# Reviewing nanobody edits against an anti-sigma factor antagonist

The nanobody covers a mostly helical surface on its target, an anti-sigma factor antagonist from Streptosporangiaceae. One helix presents valine, tryptophan and leucine side chains alongside a lysine and an aspartate. A second helical stretch contributes a histidine, and the site extends onto neighbouring loop and strand residues.

The target sequence, which may be one domain of the protein: MAELHISTEPITSDAGDGGSSGSLGVVTVRGTLDFITHEAASELFDKAFAQYGPHLVMDLLGLDFLDSRATGLLVSCWKRALDEGGWLALVAVEKGAARALWITGLASHVPVFPTVEAALAAAPPRAPQ

The starting nanobody: QVQLVESGGGLVQAGGSLRLSCAASGSIGKILEMGWYRQAPGKERELVAAIYSNGYTKYADSVKGRFTISRDNAKNTVYLQMNSLKPEDTAVYYCNFLLDDDSGSEFGFSSYWGKGTPVTVSS

Co-folded model of the target and the binder:
């Protein structure tokens, strides 16, 4: 039976200095993200946006499966981050369960990093230019 | 229907500069991203620079400090200022617009490409 687990953590470390507490969230996604789990995922992503604003890192390394409909949900999240003046990055690798990101061309547009650490290092400062 | 018109390519000596432009014609709706890619003979197309709707930019490592992407949102136009050109920058340069497409595409965006403008940097 397909399952989905999503957790969200703020960046709270002084070393990370995203220590403008609650200004960026790391959303960890595990299990299956597909048309069956899509609505539950959408609700949890909405909560992450409400809690951390439009600055999110979505860690997809723990996914077992990602289908094309769920890829569209990730696109919607990315567009929301842009609309709200924020930044959204994905953590995934091409040879993993999230290979749909490369097949659809999304990985050419949305920032994708191989680790959460790399994504956090690339995150822009909150004070835009 | 969206058409992208590129200009500004050509032949230039190493160390020189070129400015590429790409304008979208027609009513195009909301732009999510504008960017420049390049493809040299025998190589895969690679990102050069992109500018997102919220103003954030990204650059390929090989061009940082030498190339600058900019835009004019009123004219739906993206620019690439290329300075300190090297023979390794020789390629066909393509502009790409990513448009918000809530109604027509499977994934909620549509990608449009220009036909490319050749850039040759001689030593």
């Amino acid at each position: 039976m397909a399952e989905l687990h999503i957790s969200t953590e703020p960046i709270t470390s002084d070393a990370g200095d995203g220590g403008s507490s609650g200004s960026l969230g790391v959303v960890t996604v595990r299990g299956t993200l597909d048309f069956i789990t899509h609505e539950a995922a959408s609700e949890l992503f909405d909560k992450a946006f409400a809690q951390y604003g439009p600055h999110l890192v979505m860690d997809l390394l723990g996914l077992d499966f990602l289908d094309s409909r769920a890829t569209g949900l990730l696109v919607s999240c990315w567009k929301r981050a842009l609309d709200e003046g924020g930044w959204l990055a994905l953590v995934a690798v091409e040879k993993g369960a999230a290979r749909a990101l490369w097949i659809t061309g999304l990985a050419s547009h949305v920032p994708v990093f191989p680790t959460v650490e790399a994504a956090l290092a690339a995150a822009p400062p909150r004070a835009p230019q | 229907q969206v058409q992208l018109v590129e200009s500004g390519g050509g032949l230039v000596q190493a160390g020189g500069s070129l400015r590429l432009s790409c304008a979208a014609s027609g009513s195009i709706g909301k732009i999510l991203e504008m960017g420049w890619y390049r493809q040299a003979p025998g190589k895969e197309r690679e990102l050069v620079a992109a500018i997102y709707s919220n103003g954030y930019t990204k650059y390929a490592d090989s061009v940082k400090g030498r190339f600058t992407i900019s835009r004019d949102n009123a004219k739906n136009t993206v620019y690439l200022q290329m300075n300190s050109l090297k023979p390794e920058d020789t390629a066909v340069y393509y502009c790409n617009f990513l448009l918000d497409d809530d109604s027509g595409s499977e994934f909620g965006f549509s990608s449009y490409w220009g036909k490319g403008t050749p850039v040759t940097v001689s030593s």

Every structure and binding change described here is a computational prediction, not a measurement. Residues are numbered sequentially along each chain, without an antibody numbering scheme.

At the start, the binder's CDR1 sets Leu32 against target Trp78, Lys79 and Leu82, while its Lys30 and Glu33 meet target Asp83 and His109, respectively. CDR2 reaches toward target Gly86, Trp87 and Pro124. CDR3 surrounds target Lys79 with polar groups and lays phenylalanines over the surface around target Thr71 and Val75. Each candidate is one edit to the parent, the best design so far.

## Ser53Asp

Ser53Asp, in CDR2, weakens predicted binding. The serine only grazes target Leu82, and the aspartate finds no lasting partner. A charge near a hydrophobic side chain may be costly, but such sparse contacts do not settle the cause. The parent stays.

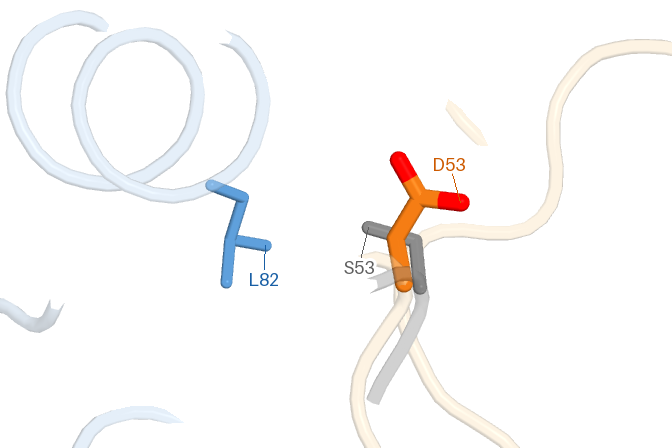
Ser53Asp beside target Leu82, with the old side chain in gray, the new one in orange and target residues in blue. The close-ups each come from a single predicted structure, whose polar contacts are dashed; the discussion ignores those that don't recur across predictions.

## Tyr56Phe

Tyr56Phe, also in CDR2, is predicted to be neutral and is not kept. Tyrosine rests against target Trp87 and Pro124, whereas phenylalanine retains only Pro124. The hydroxyl appears to add little, and the remaining ring contact seems sufficient.

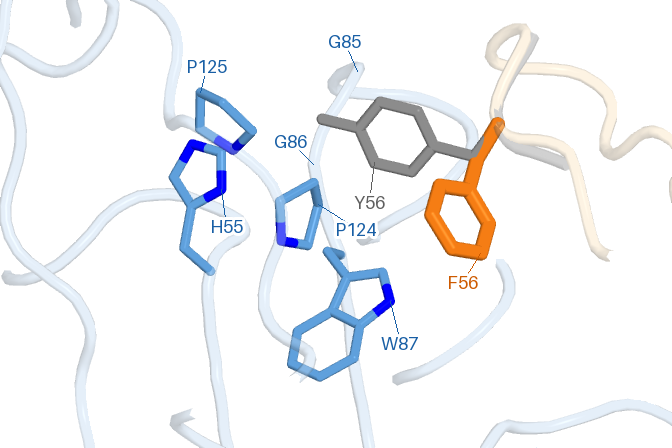
Tyr56Phe with target His55, Gly86, Trp87 and Pro124.

## Glu33Ser

With Glu33Ser in CDR1, the candidate ranks lower and is set aside. Glutamate lies against target His109 and hydrogen bonds to it, while serine, probably too short to reach, makes no steady contact. A new hydrogen bond from binder Tyr37 to the backbone of target Ser108 does not make up the difference.

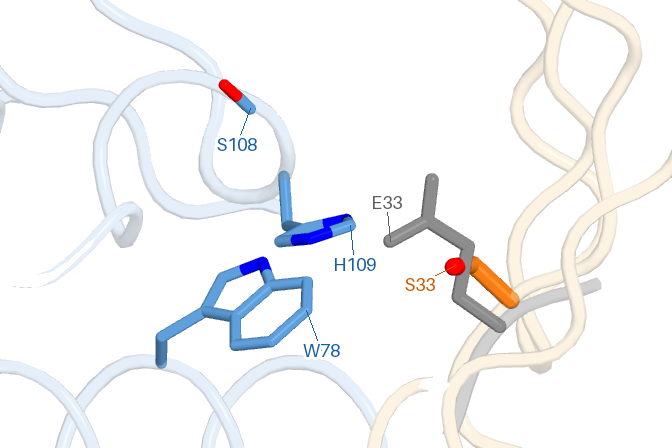
Glu33Ser with target Trp78, Ser108 and His109.

## Tyr56Ala

The predicted effect of Tyr56Ala is negative, so tyrosine stays. Alanine gives up the packing on target Trp87 and Pro124 and replaces it with nothing. Read alongside the neutral phenylalanine, this suggests that the ring is the useful part of the side chain.

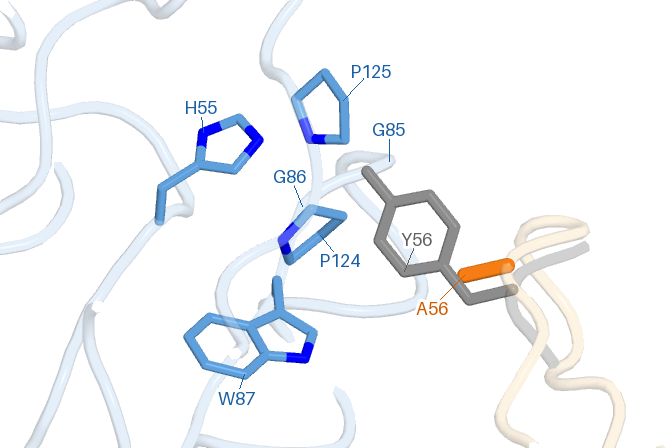
Tyr56Ala near target Gly86, Trp87 and Pro124.

## Gly108Ser

Gly108Ser, in CDR3, is predicted to be deleterious and is dropped. Both residues hydrogen bond to target Lys79 through their own backbone, so the contacts do not explain the result. Glycine may permit a loop shape or close approach that a side chain hinders.

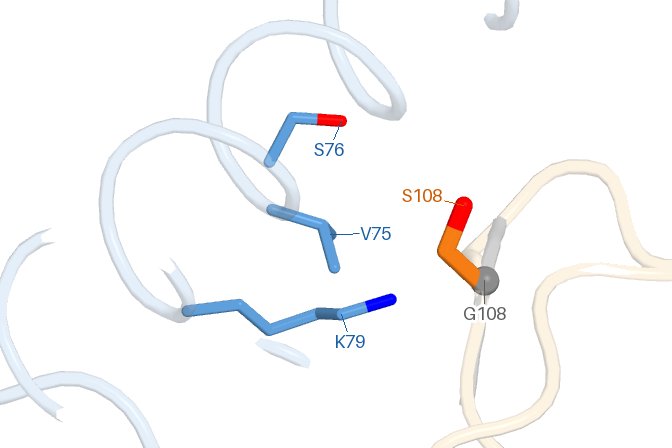
Gly108Ser with target Val75, Ser76 and Lys79.

## Leu98Arg

Predicted binding is far weaker with Leu98Arg in CDR3. Leucine packs against target Trp78 and His109. Arginine keeps His109 and hydrogen bonds to it, but leaves Trp78. Elsewhere, binder Asp102 loses its salt bridge to target Lys79, while binder Tyr56 gains contact with target Gly86. A long, charged side chain plausibly fits poorly between these rings. The parent is unchanged.

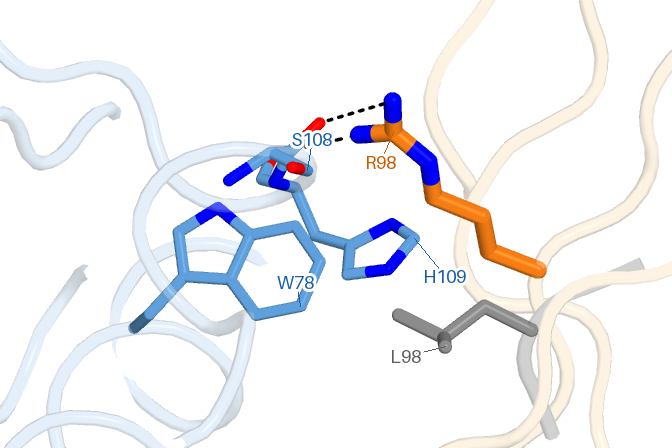
Leu98Arg with target Trp78, Ser108 and His109.

## Ser53Gly

The Ser53Gly candidate ranks lower and is not carried forward. Only the faint contact with target Leu82 disappears, which seems too little to explain the drop. Serine may help hold the shape of CDR2, a role that flexible glycine could fill less well.

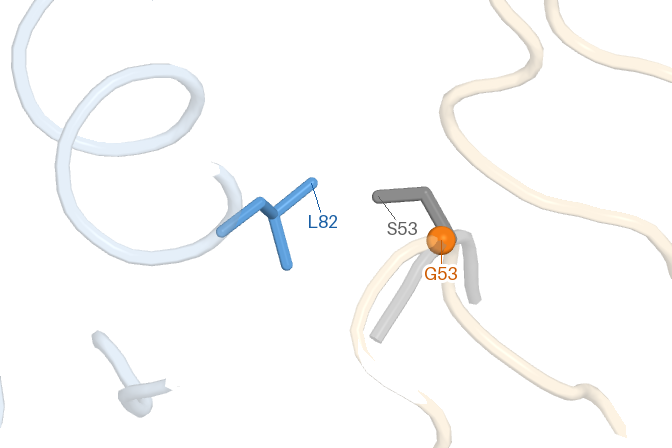
Ser53Gly beside target Leu82.

## Ser53Phe

The modelled interface deteriorates with Ser53Phe, and serine stays. Where serine brushes target Leu82, the much larger ring only skims Leu82 and Asp83, although binder Tyr56 gains target Gly86. Charged, minimal and bulky replacements all fare worse, which points to a structural role for serine.

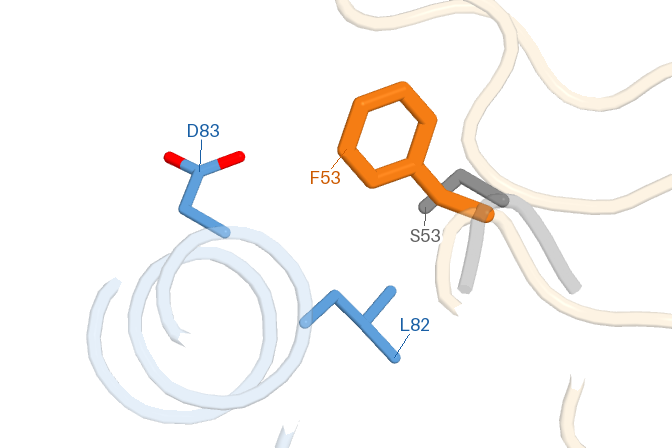
Ser53Phe with target Leu82 and Asp83.

## Leu32Phe

Leu32Phe, in CDR1, is predicted to be strongly deleterious and is discarded. Leucine nestles among target Trp78, Lys79 and Leu82. With phenylalanine, the binder cannot be placed reliably, so there are no new contacts to interpret. The rigid ring may be too large for this spot on the helix.

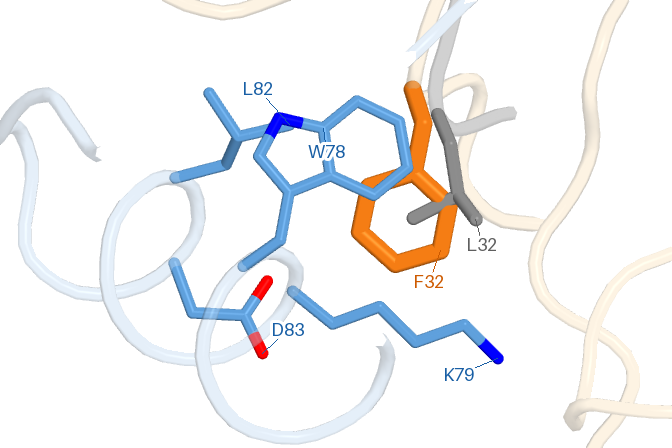
Leu32Phe with target Trp78, Lys79, Leu82 and Asp83.

## Asp100Tyr

Asp100Tyr, in CDR3, gives weaker predicted binding. Tyrosine still lies against target Lys79, but trades aspartate's salt bridge with it for a hydrogen bond to target Asp83. Binder Asp102 also loses its bridge to that lysine. Binder Phe107 gains packing on target Gly72 and a backbone hydrogen bond to Lys79, yet the lost charge pairing appears to matter more. Aspartate is retained.

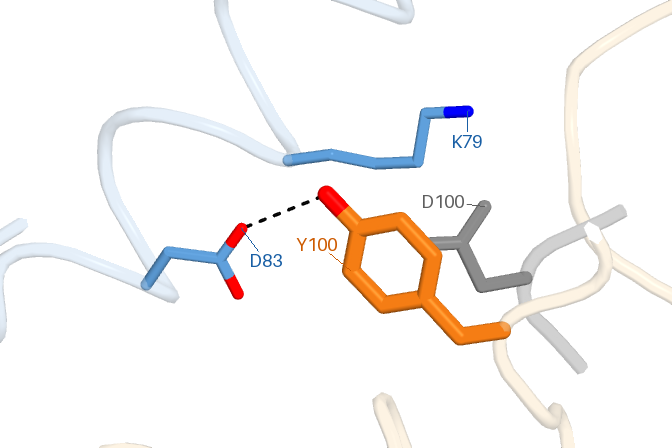
Asp100Tyr with target Lys79 and Asp83.

## Leu98Val

Leu98Val ranks about level with the parent and does not replace it. Valine keeps target His109 but loses Trp78. Binder Tyr56 gains a hydrogen bond to target His55, binder Phe109 reaches target His109, and binder Phe107 leaves target Thr71. Since losing Trp78 is tolerable here, arginine's penalty more likely reflects its charge or length.

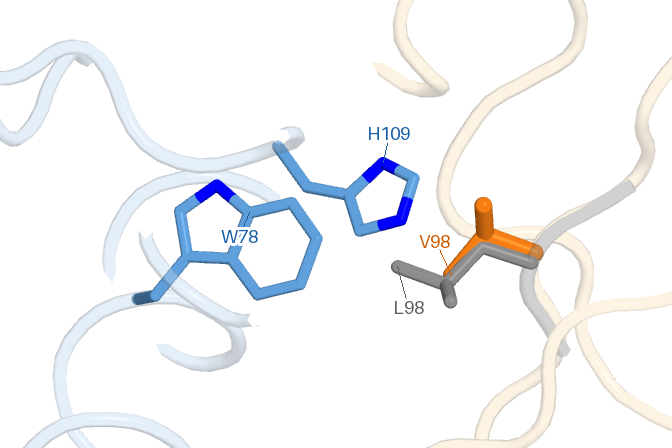
Leu98Val with target Trp78 and His109.

## Leu32Pro

Leu32Pro ranks far lower and is rejected. In place of leucine's fit against target Trp78, Lys79 and Leu82, the prediction offers no dependable arrangement of the complex. Proline may distort CDR1 as well as shortening its reach. Together with phenylalanine, it suggests that this position depends on shape as much as on nonpolar character.

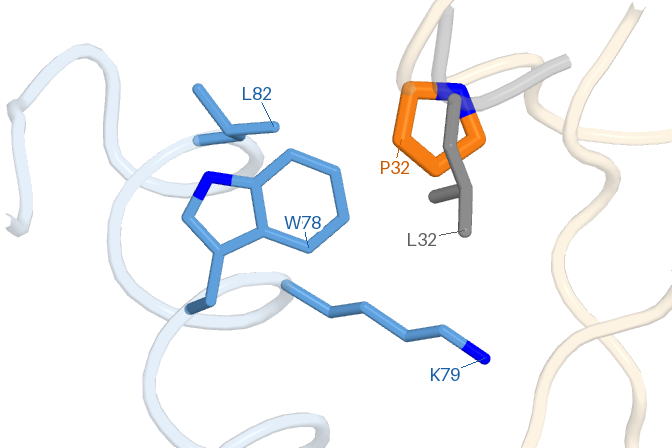
Leu32Pro with target Trp78, Lys79 and Leu82.

## Asp102Trp

Asp102Trp, in CDR3, has a negative predicted effect and is not kept. The salt bridge to target Lys79 gives way to glancing contacts with target Ser76 and Lys79. A large ring that finds little to rest on seems a poor exchange for a complementary charge.

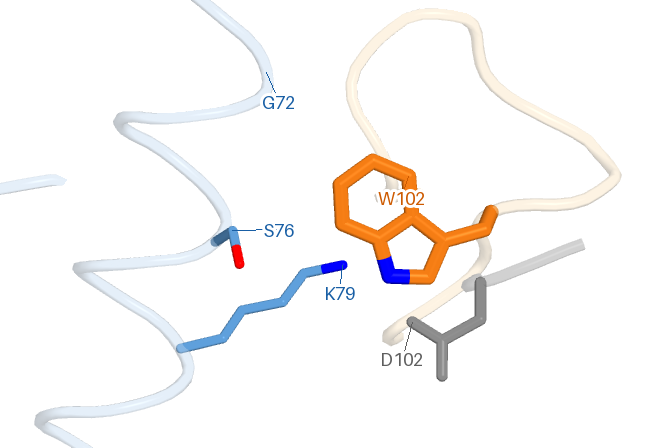
Asp102Trp with target Gly72, Ser76 and Lys79.

## Tyr52Thr

Predicted binding is stronger with Tyr52Thr in CDR2, and this candidate becomes the parent. Tyrosine leans on target Trp78 and hydrogen bonds to the backbone of target His109, whereas threonine sits against target Leu82.

Its neighbours gain too. Binder Asn54 and Lys58 form hydrogen bonds to the target backbone at Leu82 and Ser108, respectively, and binder Tyr56 meets target Gly86. The smaller side chain may let the whole loop settle closer, outweighing the tyrosine's lost contacts.

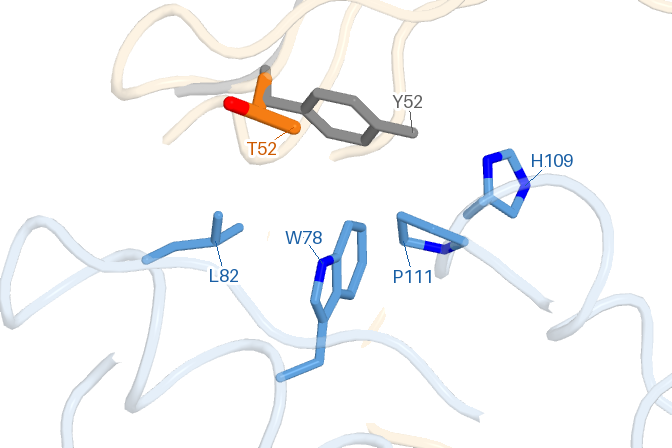
Tyr52Thr with target Trp78, Leu82, His109 and Pro111.

## Tyr56Trp

Tyr56Trp leaves predicted binding essentially unchanged, so the parent keeps tyrosine. Tryptophan covers the same target residues, Gly86, Trp87 and Pro124, and adds a hydrogen bond to the Gly86 backbone. That bond may only replace one made with water, and the surface seems indifferent to which aromatic ring it receives.

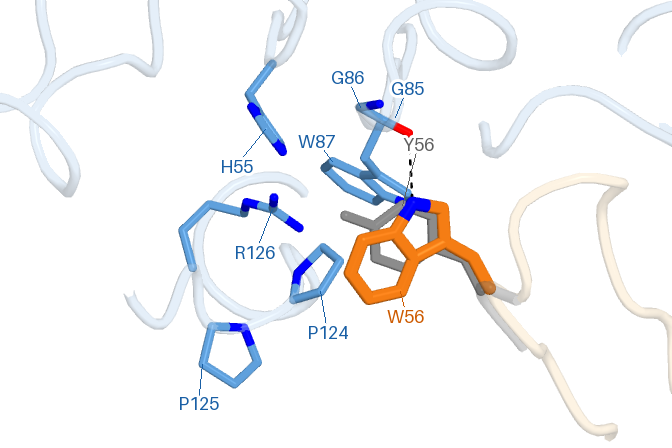
Tyr56Trp with target Gly86, Trp87, Pro124 and Arg126.

## Phe109Leu

With Phe109Leu in CDR3, the modelled interface improves, and the edit joins Tyr52Thr in the parent. Phenylalanine contacts target Val75, while leucine reaches both Val75 and Lys79. Nearby, binder Phe107 leaves target Ser68, gains target Gly72 and Val75, and hydrogen bonds through its backbone to Lys79. The compact leucine plausibly lets CDR3 lie more snugly along the helix while preserving hydrophobic contact.

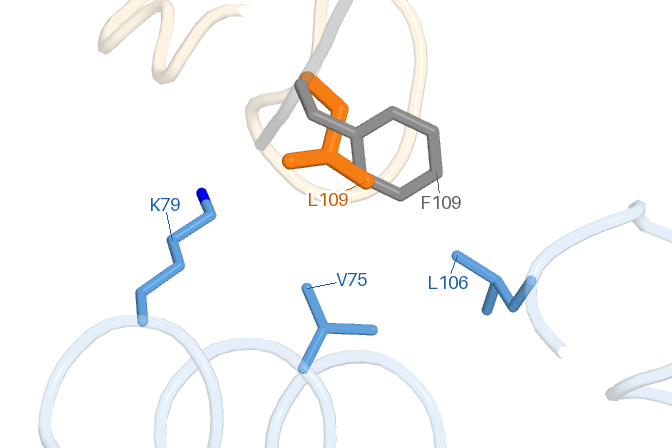
Phe109Leu with target Val75, Lys79 and Leu106.

## Glu33Phe

The predicted effect of Glu33Phe is strongly negative, and glutamate stays. The ring still touches target His109 but cannot reproduce glutamate's hydrogen bond. Binder Asn96 picks up a bond to that histidine, but binder Lys58 loses its bonds to the backbone of target Ser108 and His109. As with serine, the missing polar contact probably matters, and the added bulk may also displace Lys58.

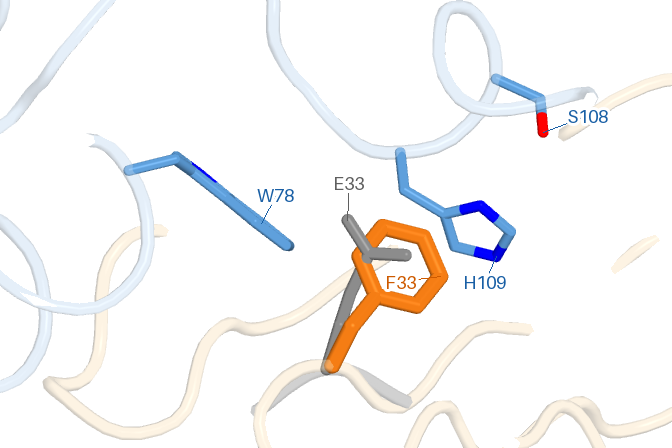
Glu33Phe with target Trp78, Ser108 and His109.

## Tyr56Phe with Thr52 and Leu109

On the current parent, Tyr56Phe is again predicted to be neutral and is not adopted. Both rings lie against target Gly86, Trp87 and Pro124. The hydroxyl seems dispensable even after the surrounding CDR2 contacts have shifted.

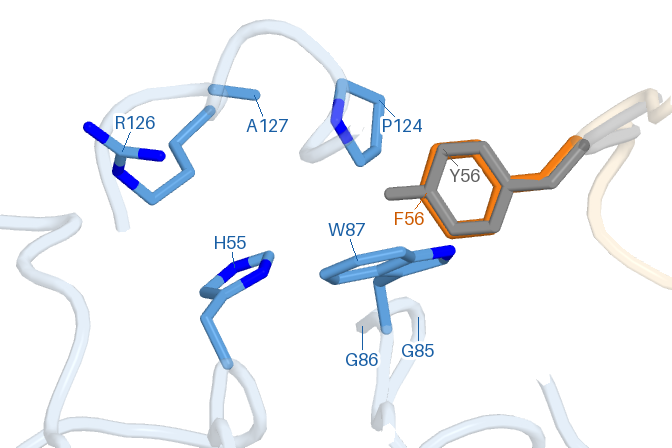
Tyr56Phe with target Gly86, Trp87, Pro124 and Ala127.

## The design with Tyr52Thr and Phe109Leu

The best design carries Tyr52Thr and Phe109Leu. It ranks far higher than the starting nanobody, and its interface is predicted with confidence.

Its sequence: QVQLVESGGGLVQAGGSLRLSCAASGSIGKILEMGWYRQAPGKERELVAAITSNGYTKYADSVKGRFTISRDNAKNTVYLQMNSLKPEDTAVYYCNFLLDDDSGSEFGLSSYWGKGTPVTVSS

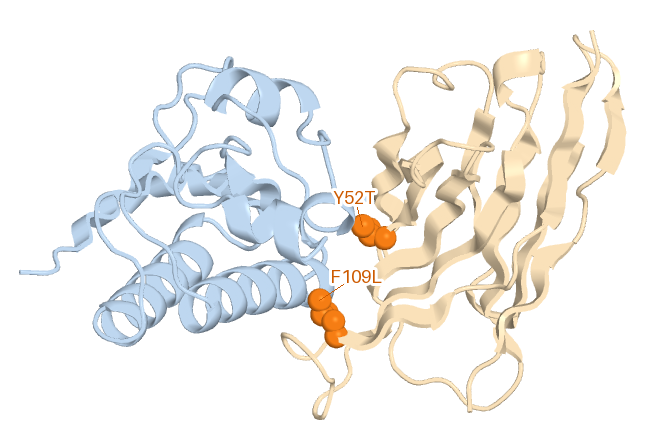
The whole final complex, with the target in pale blue, the binder in pale orange and the side chains of binder Thr52 and Leu109 as orange spheres.

The predictions favor compact side chains against the target helix that bears Val75, Lys79 and Leu82: leucine at binder positions 32 and 109, and threonine at 52. Both gains come from replacing an aromatic ring with something smaller, and in both the neighbouring residues pick up contacts. Binder Phe107 extends this packing across target Thr71, Gly72, Val75, Thr104 and Leu106, though no edit tests it.

Around target Lys79, the predictions favor aspartates at binder positions 100 and 102 and glycine at 108. Target His109 is best served by a hydrogen-bonding glutamate at binder position 33 and an aliphatic residue, leucine or valine, at 98. The patch at target Gly86, Trp87 and Pro124 calls for an aromatic ring at binder position 56, where tyrosine, phenylalanine and tryptophan fare alike. Binder Lys30, Asn54 and Lys58 supply further polar contacts whose importance is untested.

The edits to avoid most, by these predictions, are phenylalanine or proline at binder position 32, phenylalanine at 33 and arginine at 98. Smaller but clear penalties follow from shortening Glu33, removing the ring at 56, exchanging Asp100 or Asp102 for an aromatic residue, or giving Gly108 a side chain. Binder Ser53 is also best left in place, despite how little of the target it touches.